The target was an insect acylphosphatase, a small enzyme that hydrolyzes acyl phosphates. The site covered one face of a helix and the neighboring β-strand, along with nearby loop residues.

Target sequence: MSTKQIFSLDFEVFGKVQGVFFRKHTEKQAKLLGLRGWCMNTSQGTVRGQMEGALDKVNEMKFWLQSKGSPKSRIDKAVFSEMKEIPDYSFNAFTIKH

Starting binder, a 123-residue nanobody: QVKLEESGGGSVQAGGSLRLSCAASGHIRNIYSKGWFRQVPGKEREGVARISRDNSLIWYADSVRDRFTISQDNAKNTVYLQMNSLKLEDTAIYYCTLNQMRYGRVLIIEQVWGQGTQVTVSS

The two are predicted to dock like this:
């Protein structure tokens, strides 16, 4: 019986990240990496979310979120919670919350 | 305060090469990644390349893949962009960026920008 480590991380991205398809590209990238979770626009003009997955894939997503984003976005700052190991996934997919 | 100084820009004929350098100085904290953006006047700036501190993660824009190479010298807090097979459409102001980590109750990654260096590709 094998045990796979699953890590959970909250994030918030600041900059020009609303009205630029950032959530759609985040969803696409998360799915490519096999990550589960969610993201949403906030009333403060940021994009916030949560991701779960393998350590290396979470790290790849962190890199993407603070550097690339969607083509028309500008990422000024990214904030991440401390990564924590969880026993099981909390989500079945990666979705956009409204 | 952190300051980024770009160098290596200039004019070159199409098909030629340039190497950009960007040195960080001042109060440098934990670096997460380094990279390059460019902006053509009248258009939105676009990401060109980015490299993580340990070289394990690198990305390139599709338009420059296989022609540009990002590298770094962490001891000198310097990032490089080797630009080969330059095209007219590569003409832009190239900006260096450096993303710094700051720990508190959360991890904060903030981006610092250089002033830019002009690259002009002519036929």
């Amino acid at each position: 019986m094998s045990t796979k480590q699953i890590f959970s991380l909250d994030f918030e991205v600041f900059g020009k990240v609303q009205g630029v398809f950032f959530r759609k590209h985040t969803e696409k990238q998360a799915k490519l990496l096999g990550l589960r979770g969610w993201c949403m626009n906030t009333s403060q003009g940021t994009v916030r979310g949560q991701m779960e997955g393998a350590l290396d894939k979470v790290n790849e997503m962190k890199f993407w979120l603070q550097s690339k984003g969607s083509p028309k976005s500008r990422i000024d700052k990214a904030v991440f919670s401390e990564m924590k190991e969880i026993p099981d996934y909390s989500f079945n997919a990666f979705t956009i919350k409204h | 305060q952190v300051k980024l100084e770009e160098s290596g820009g200039g004019s070159v004929q199409a098909g030629g090469s340039l190497r950009l350098s960007c040195a960080a100085s001042g109060h440098i904290r934990n670096i997460y990644s380094k990279g390059w953006f460019r902006q053509v006047p009248g258009k939105e700036r676009e990401g060109v390349a980015r490299i993580s501190r340990d070289n394990s993660l690198i990305w390139y824009a599709d338009s420059v893949r296989d022609r540009f190479t990002i590298s770094q010298d962490n001891a000198k807090n310097t990032v490089y962009l080797q630009m080969n097979s330059l095209k007219l459409e590569d003409t832009a102001i190239y900006y260096c960026t450096l993303n710094q980590m700051r720990y508190g109750r959360v991890l904060i990654i903030e981006q610092v920008w250089g002033q830019g260096t002009q690259v002009t590709v002519s036929s």

All structures and outcomes here came from computational prediction, with no experimental confirmation. Numbering is sequential along each chain and follows no antibody scheme. Every mutation was in the binder, and "the parent" means the best design at that point.

Trial 1 was R29→Y + L57→Y. R29 in CDR1 had no steady target contact, while L57 in CDR2 lay against target E60 and F63 on the helix. Predicted affinity fell sharply. The variant could not be placed reliably, so no contacts explained the loss.

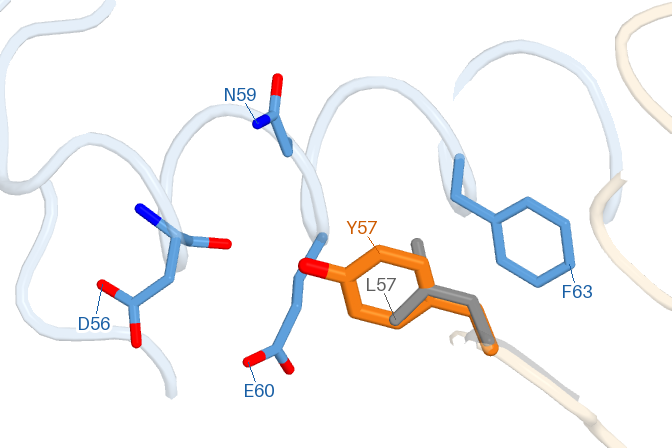
L57→Y overlaid on the parent's pose, with the old side chain gray, the new one orange, and target D56, N59, E60 and F63 blue. Only one of the repeated predictions is pictured each time, with dashes for its possible hydrogen bonds; only those that persist from model to model count as bonds in the text.

Trial 2 was S33→A + I108→V. S33 in CDR1 hydrogen-bonded to target Q66, and I108 in CDR3 touched target K77 and V79 on the strand. Carrying both, the binder formed a weaker modelled interaction than the parent. V108 kept its partners, whereas A33 traded the hydrogen bond for contact with target F63, making the missing hydroxyl a plausible cause.

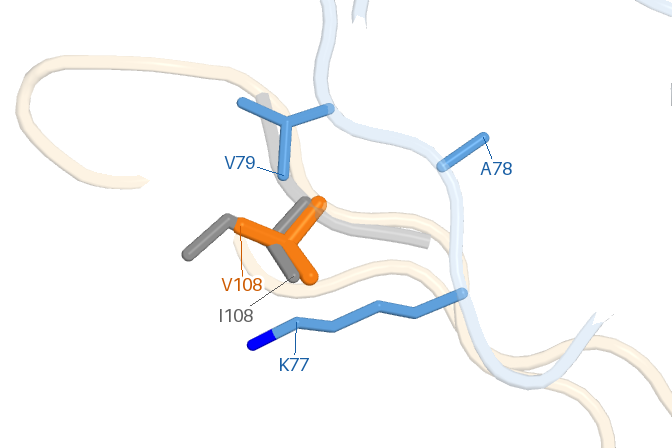
I108→V beside target K77, A78 and V79.

Trial 3, S33→L + L107→G, changed the same serine and a CDR3 leucine that met target F80 through both packing and a backbone hydrogen bond. The complex was predicted to be far less tight than the parent's. No dependable pose emerged. Leucine may have crowded the helix, or glycine may have loosened CDR3.

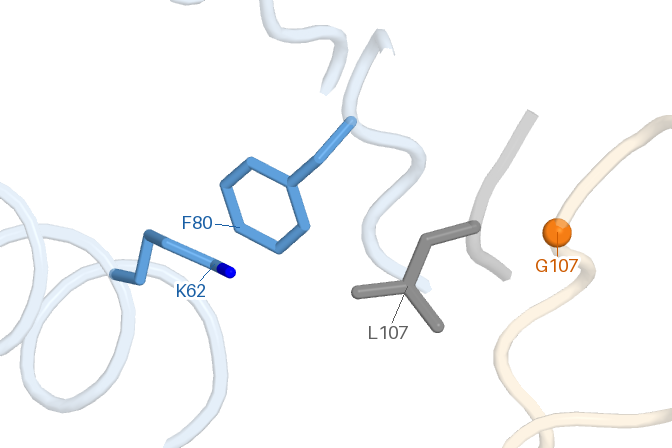
L107→G overlaid on the parent's pose, near target K62 and F80.

Trial 4 was N99→D + V106→Y, both in CDR3. N99 hydrogen-bonded to the side chain and backbone of target Q66, and V106 touched target V79. With these in place, predicted binding was probably weaker. Y106 spread across target V79, F80 and S81, but D99 only grazed Q66, and binder S33 lost its bond to that residue. The polar losses may have outweighed the added packing.

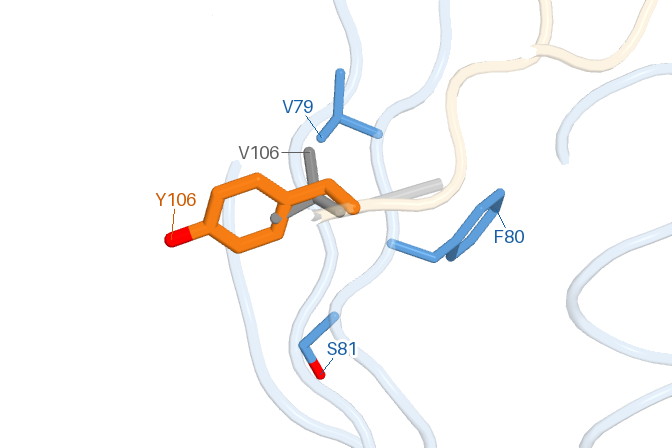
V106→Y beside target V79, F80 and S81.

Trial 5 was R50→Q + L107→S. R50 in CDR2 rested on target F63 and S67, and L107 on target F80. The swap was predicted to leave an about equally good binder, so the parent stayed. Q50 kept both contacts, S107 kept just the backbone bond, and binder N99 gained packing against target Q66. Neither original side chain seemed essential.

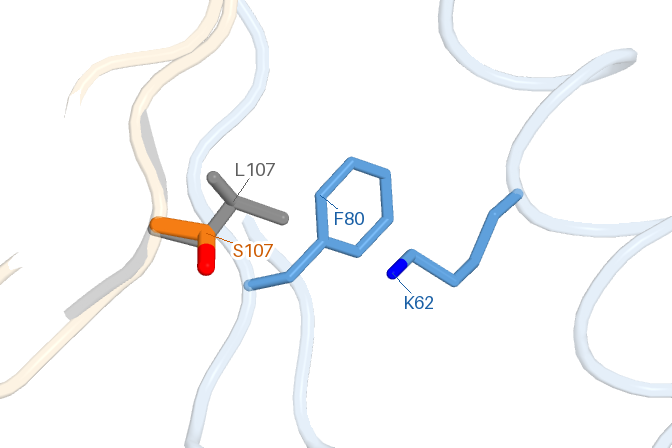
L107→S near target K62 and F80.

Trial 6 was L57→Y + Q111→R. L57 touched target E60 and F63, while Q111 in CDR3 paired backbone to backbone with target D76. Computed affinity dropped steeply. Yet Y57 kept its partners, R111 added bonds to the backbones of target Q66 and I75, and binder R50 gained contacts with target S67 and K68. These contacts did not explain the drop.

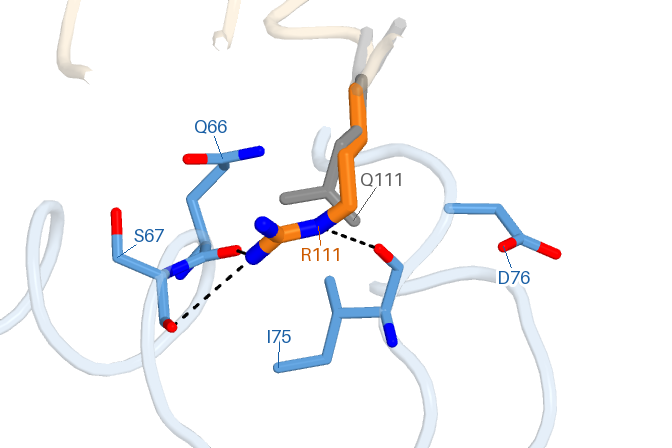
Q111→R with target Q66, S67, I75 and D76.

Trial 7 made L107→Y alone, at the leucine lying on target F80. This binder's modelled interaction was far weaker than the parent's. Y107 held the backbone bond but lay against target E82 instead, and binder Y32 lost its packing on target F63. The ring probably fitted poorly and disturbed the binder's seating.

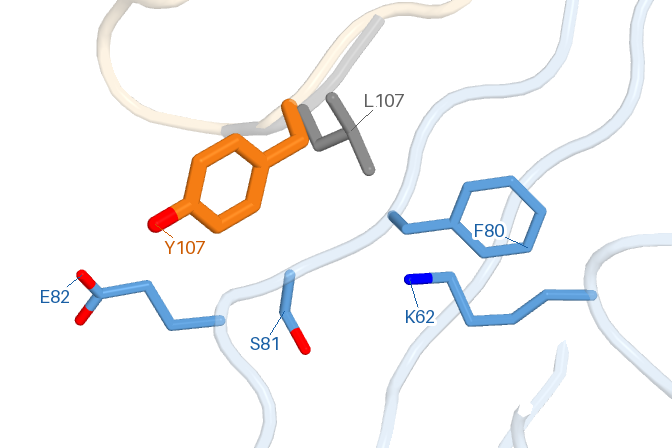
L107→Y among target K62, F80, S81 and E82.

Trial 8, S33→T + N99→D, altered two residues that hydrogen-bonded to target Q66. The complex was expected to hold much less tightly, and its geometry was uncertain. Adding a methyl group and a negative charge around one glutamine may have disrupted that polar network.

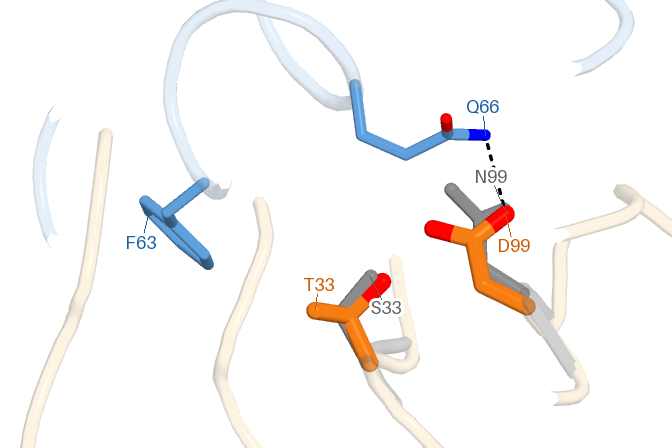
S33→T + N99→D beside target F63 and Q66.

Trial 9 was R50→F + N99→R, replacing residues that contacted target F63 and S67, and target Q66, respectively. With this pair, predicted binding was far weaker. There was no trustworthy pose to inspect, though a long arginine might not have fitted where asparagine had.

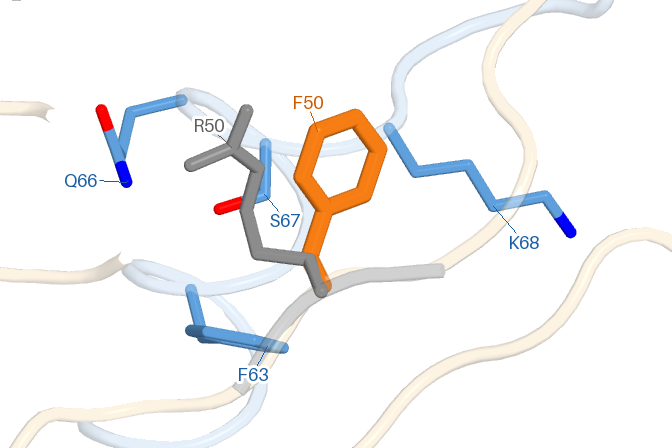
R50→F near target F63, Q66, S67 and K68.

Trial 10 made I108→V alone, trimming the side chain over target K77 and V79. The swap gave a stronger predicted binder, which became the parent. V108 touched the same residues, and binder R65 came near the like-charged target K68, so the contacts offered no clear reason. The result did point to S33→A as the liability in trial 2.

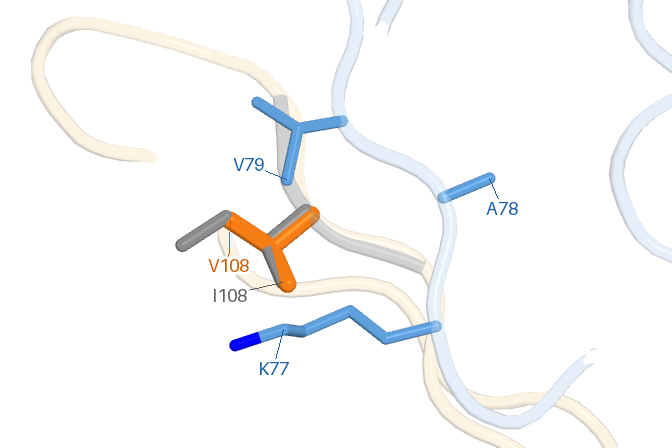
I108→V against target K77, A78 and V79.

Trial 11 was R50→N + Q111→R. R50 lay on target F63 and S67, and Q111 shared a backbone bond with target D76. Predicted affinity rose, and both mutations were carried forward. N50 touched only S67, while R111 kept the backbone bond, packed against D76 and bonded to the backbones of target Q66 and I75. Binder Y32 bonded to the F63 backbone, binder W113 met target R74, and binder N99 exchanged its bond to the Q66 backbone for packing. Unlike trial 6, this added one arginine while removing another, which perhaps avoided crowding positive charge near the helix end.

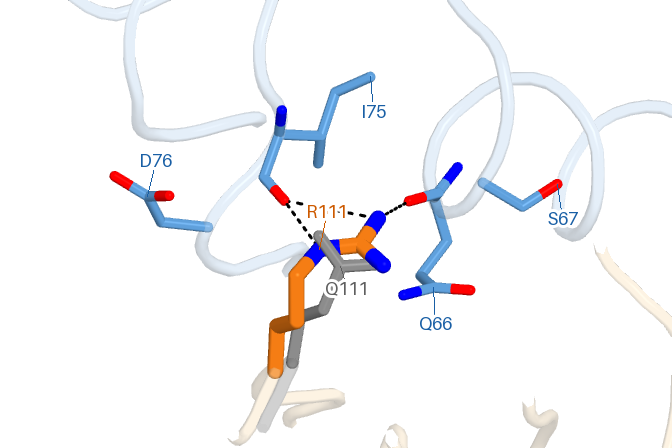
Q111→R beside target Q66, S67, I75 and D76.

Trial 12 was L57→F + I109→L. L57 touched target E60 and F63, while I109 in CDR3 bridged target Q66 and F80 and made a backbone bond with target A78. Carrying these, the binder had a far weaker computed interaction. L109 kept every partner and F57 added target N59, leaving the loss unexplained. Isoleucine's β-branched shape may have mattered between helix and strand, but it was never tested alone.

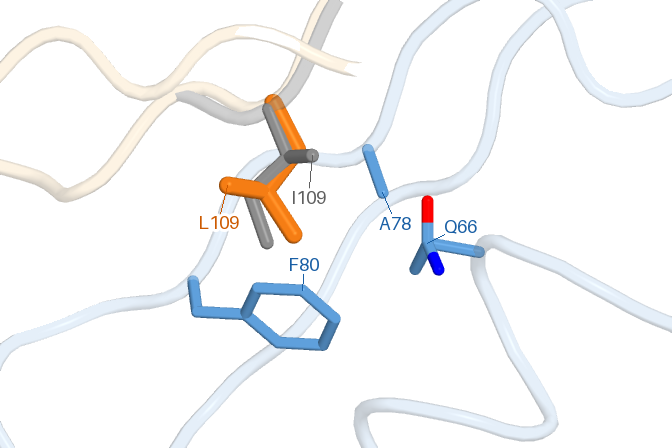
I109→L with target Q66, A78 and F80.

Trial 13, L107→I, reshaped the side chain resting on target F80. The complex was predicted to be about as tight as the parent's, and the mutation was not kept. I107 retained only the backbone bond, suggesting that leucine's packing was dispensable.

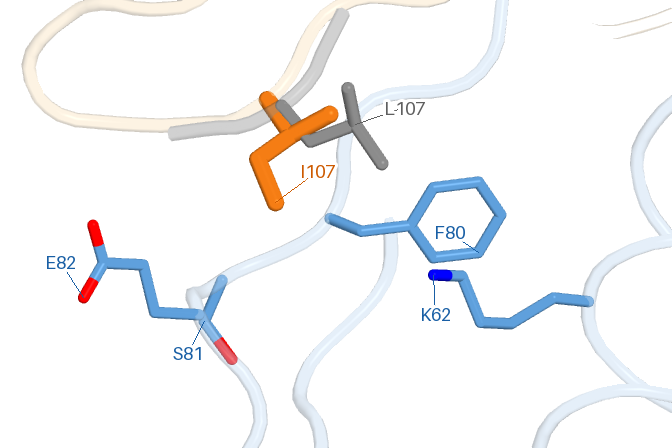
L107→I near target K62, F80, S81 and E82.

Trial 14 was S52→W + L107→F. S52 in CDR2 sat against target F63, and L107 against target F80. With both in place, modelled binding was much weaker, and no convincing pose formed. Tryptophan may have overfilled the serine's space, and a ring at 107 echoed trial 7.

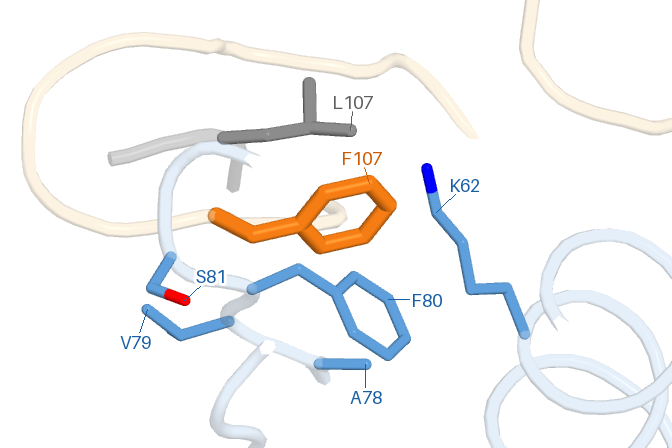
L107→F overlaid on the parent's pose, near target K62, A78, V79, F80 and S81.

Trial 15 was Y32→T + L107→V. Y32 in CDR1 lay across target F63 and Q66 and bonded to the F63 backbone, while L107 met target F80. The swap left predicted binding about level, and the parent stayed. V107 kept the backbone bond, and T32 bonded to target Q66 as binder S33 and N99 let go of it. New contacts from binder S33 to target F63 and binder R111 to the target S67 backbone may have helped compensate.

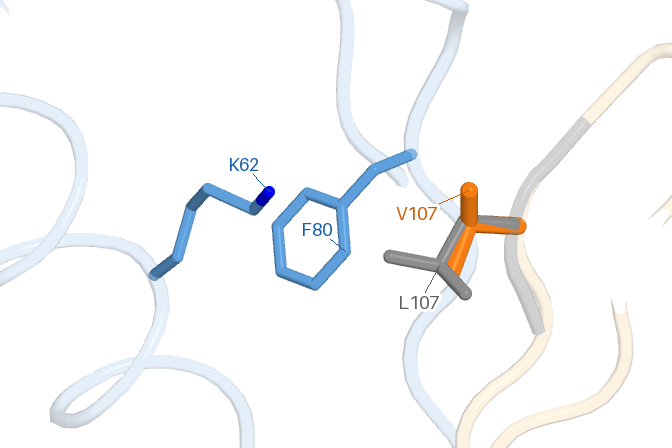
L107→V near target K62 and F80.

Trial 16 was N99→D + L107→I. N99 bonded to and packed against target Q66, and L107 still lay on target F80. Predicted affinity rose, making this the new parent. D99 kept both Q66 contacts, and I107 the backbone bond. Binder S33 shifted from target Q66 to F63, binder E44 moved its packing from target K16 to K72, and binder R111 lost its bond to the Q66 backbone. Since L107→I alone had been neutral, aspartate likely drove the gain, alone or together with it. Binder R111, absent in trials 4 and 8, may have balanced its charge.

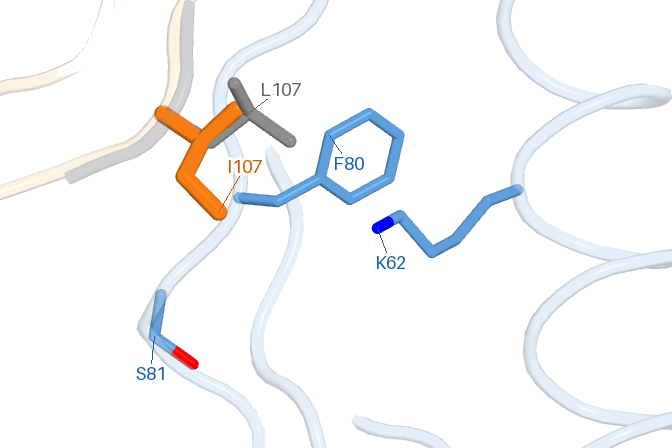
L107→I beside target K62, F80 and S81.

Trial 17 made L57→Y alone, at the leucine touching target E60 and F63. The modelled interaction roughly matched that of the parent, which was retained. Y57 added packing on target N59 and a bond to the target D56 backbone, while binder E44 lost contact with target K72. Tyrosine was tolerated here, so the losses in trials 1 and 6 probably depended on its partner mutations or the earlier background.

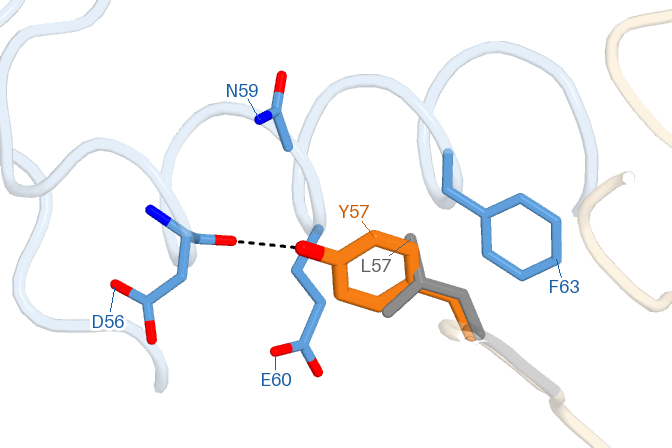
L57→Y with target D56, N59, E60 and F63.

The best design came from trial 16 and carried R50→N + N99→D + L107→I + I108→V + Q111→R. Its interface was confidently modelled, and its predicted binding was far stronger than the starting nanobody's.

Final sequence: QVKLEESGGGSVQAGGSLRLSCAASGHIRNIYSKGWFRQVPGKEREGVANISRDNSLIWYADSVRDRFTISQDNAKNTVYLQMNSLKLEDTAIYYCTLDQMRYGRVIVIERVWGQGTQVTVSS

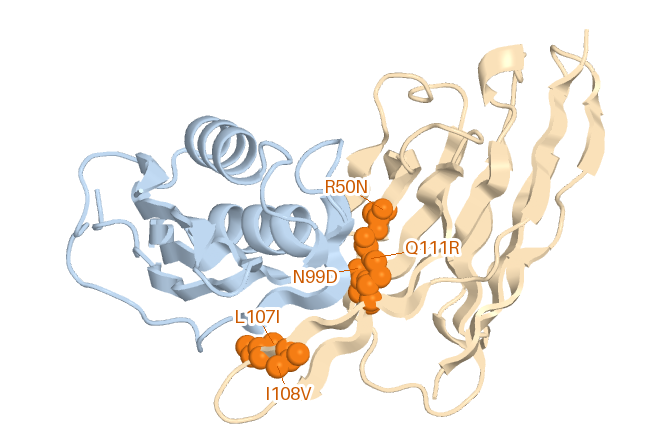
The final complex, with the target pale blue, the binder pale orange and the mutated side chains as orange spheres.

Overall, the predictions favored a binder that paired CDR3 with the target strand, through backbone bonds from positions 107, 109 and 111 to target F80, A78 and D76. Valine suited 108, isoleucine was the safer choice at 109, and 107 accepted modest side chains. On the helix, binder Y32, S33, S52, L57 and W59 surrounded target F63, while target Q66 was best served by a short hydrogen-bonding partner at 99. Arginine at 111 was favored alongside asparagine at 50, and aspartate at 99 only in that setting. Binder framework residue E44 supplied a salt bridge to target K16. The predictions argued against aromatics at 107 and, less certainly because the mutations came in pairs, against glycine there, replacing serine at 33, or adding bulk at 52 or 99.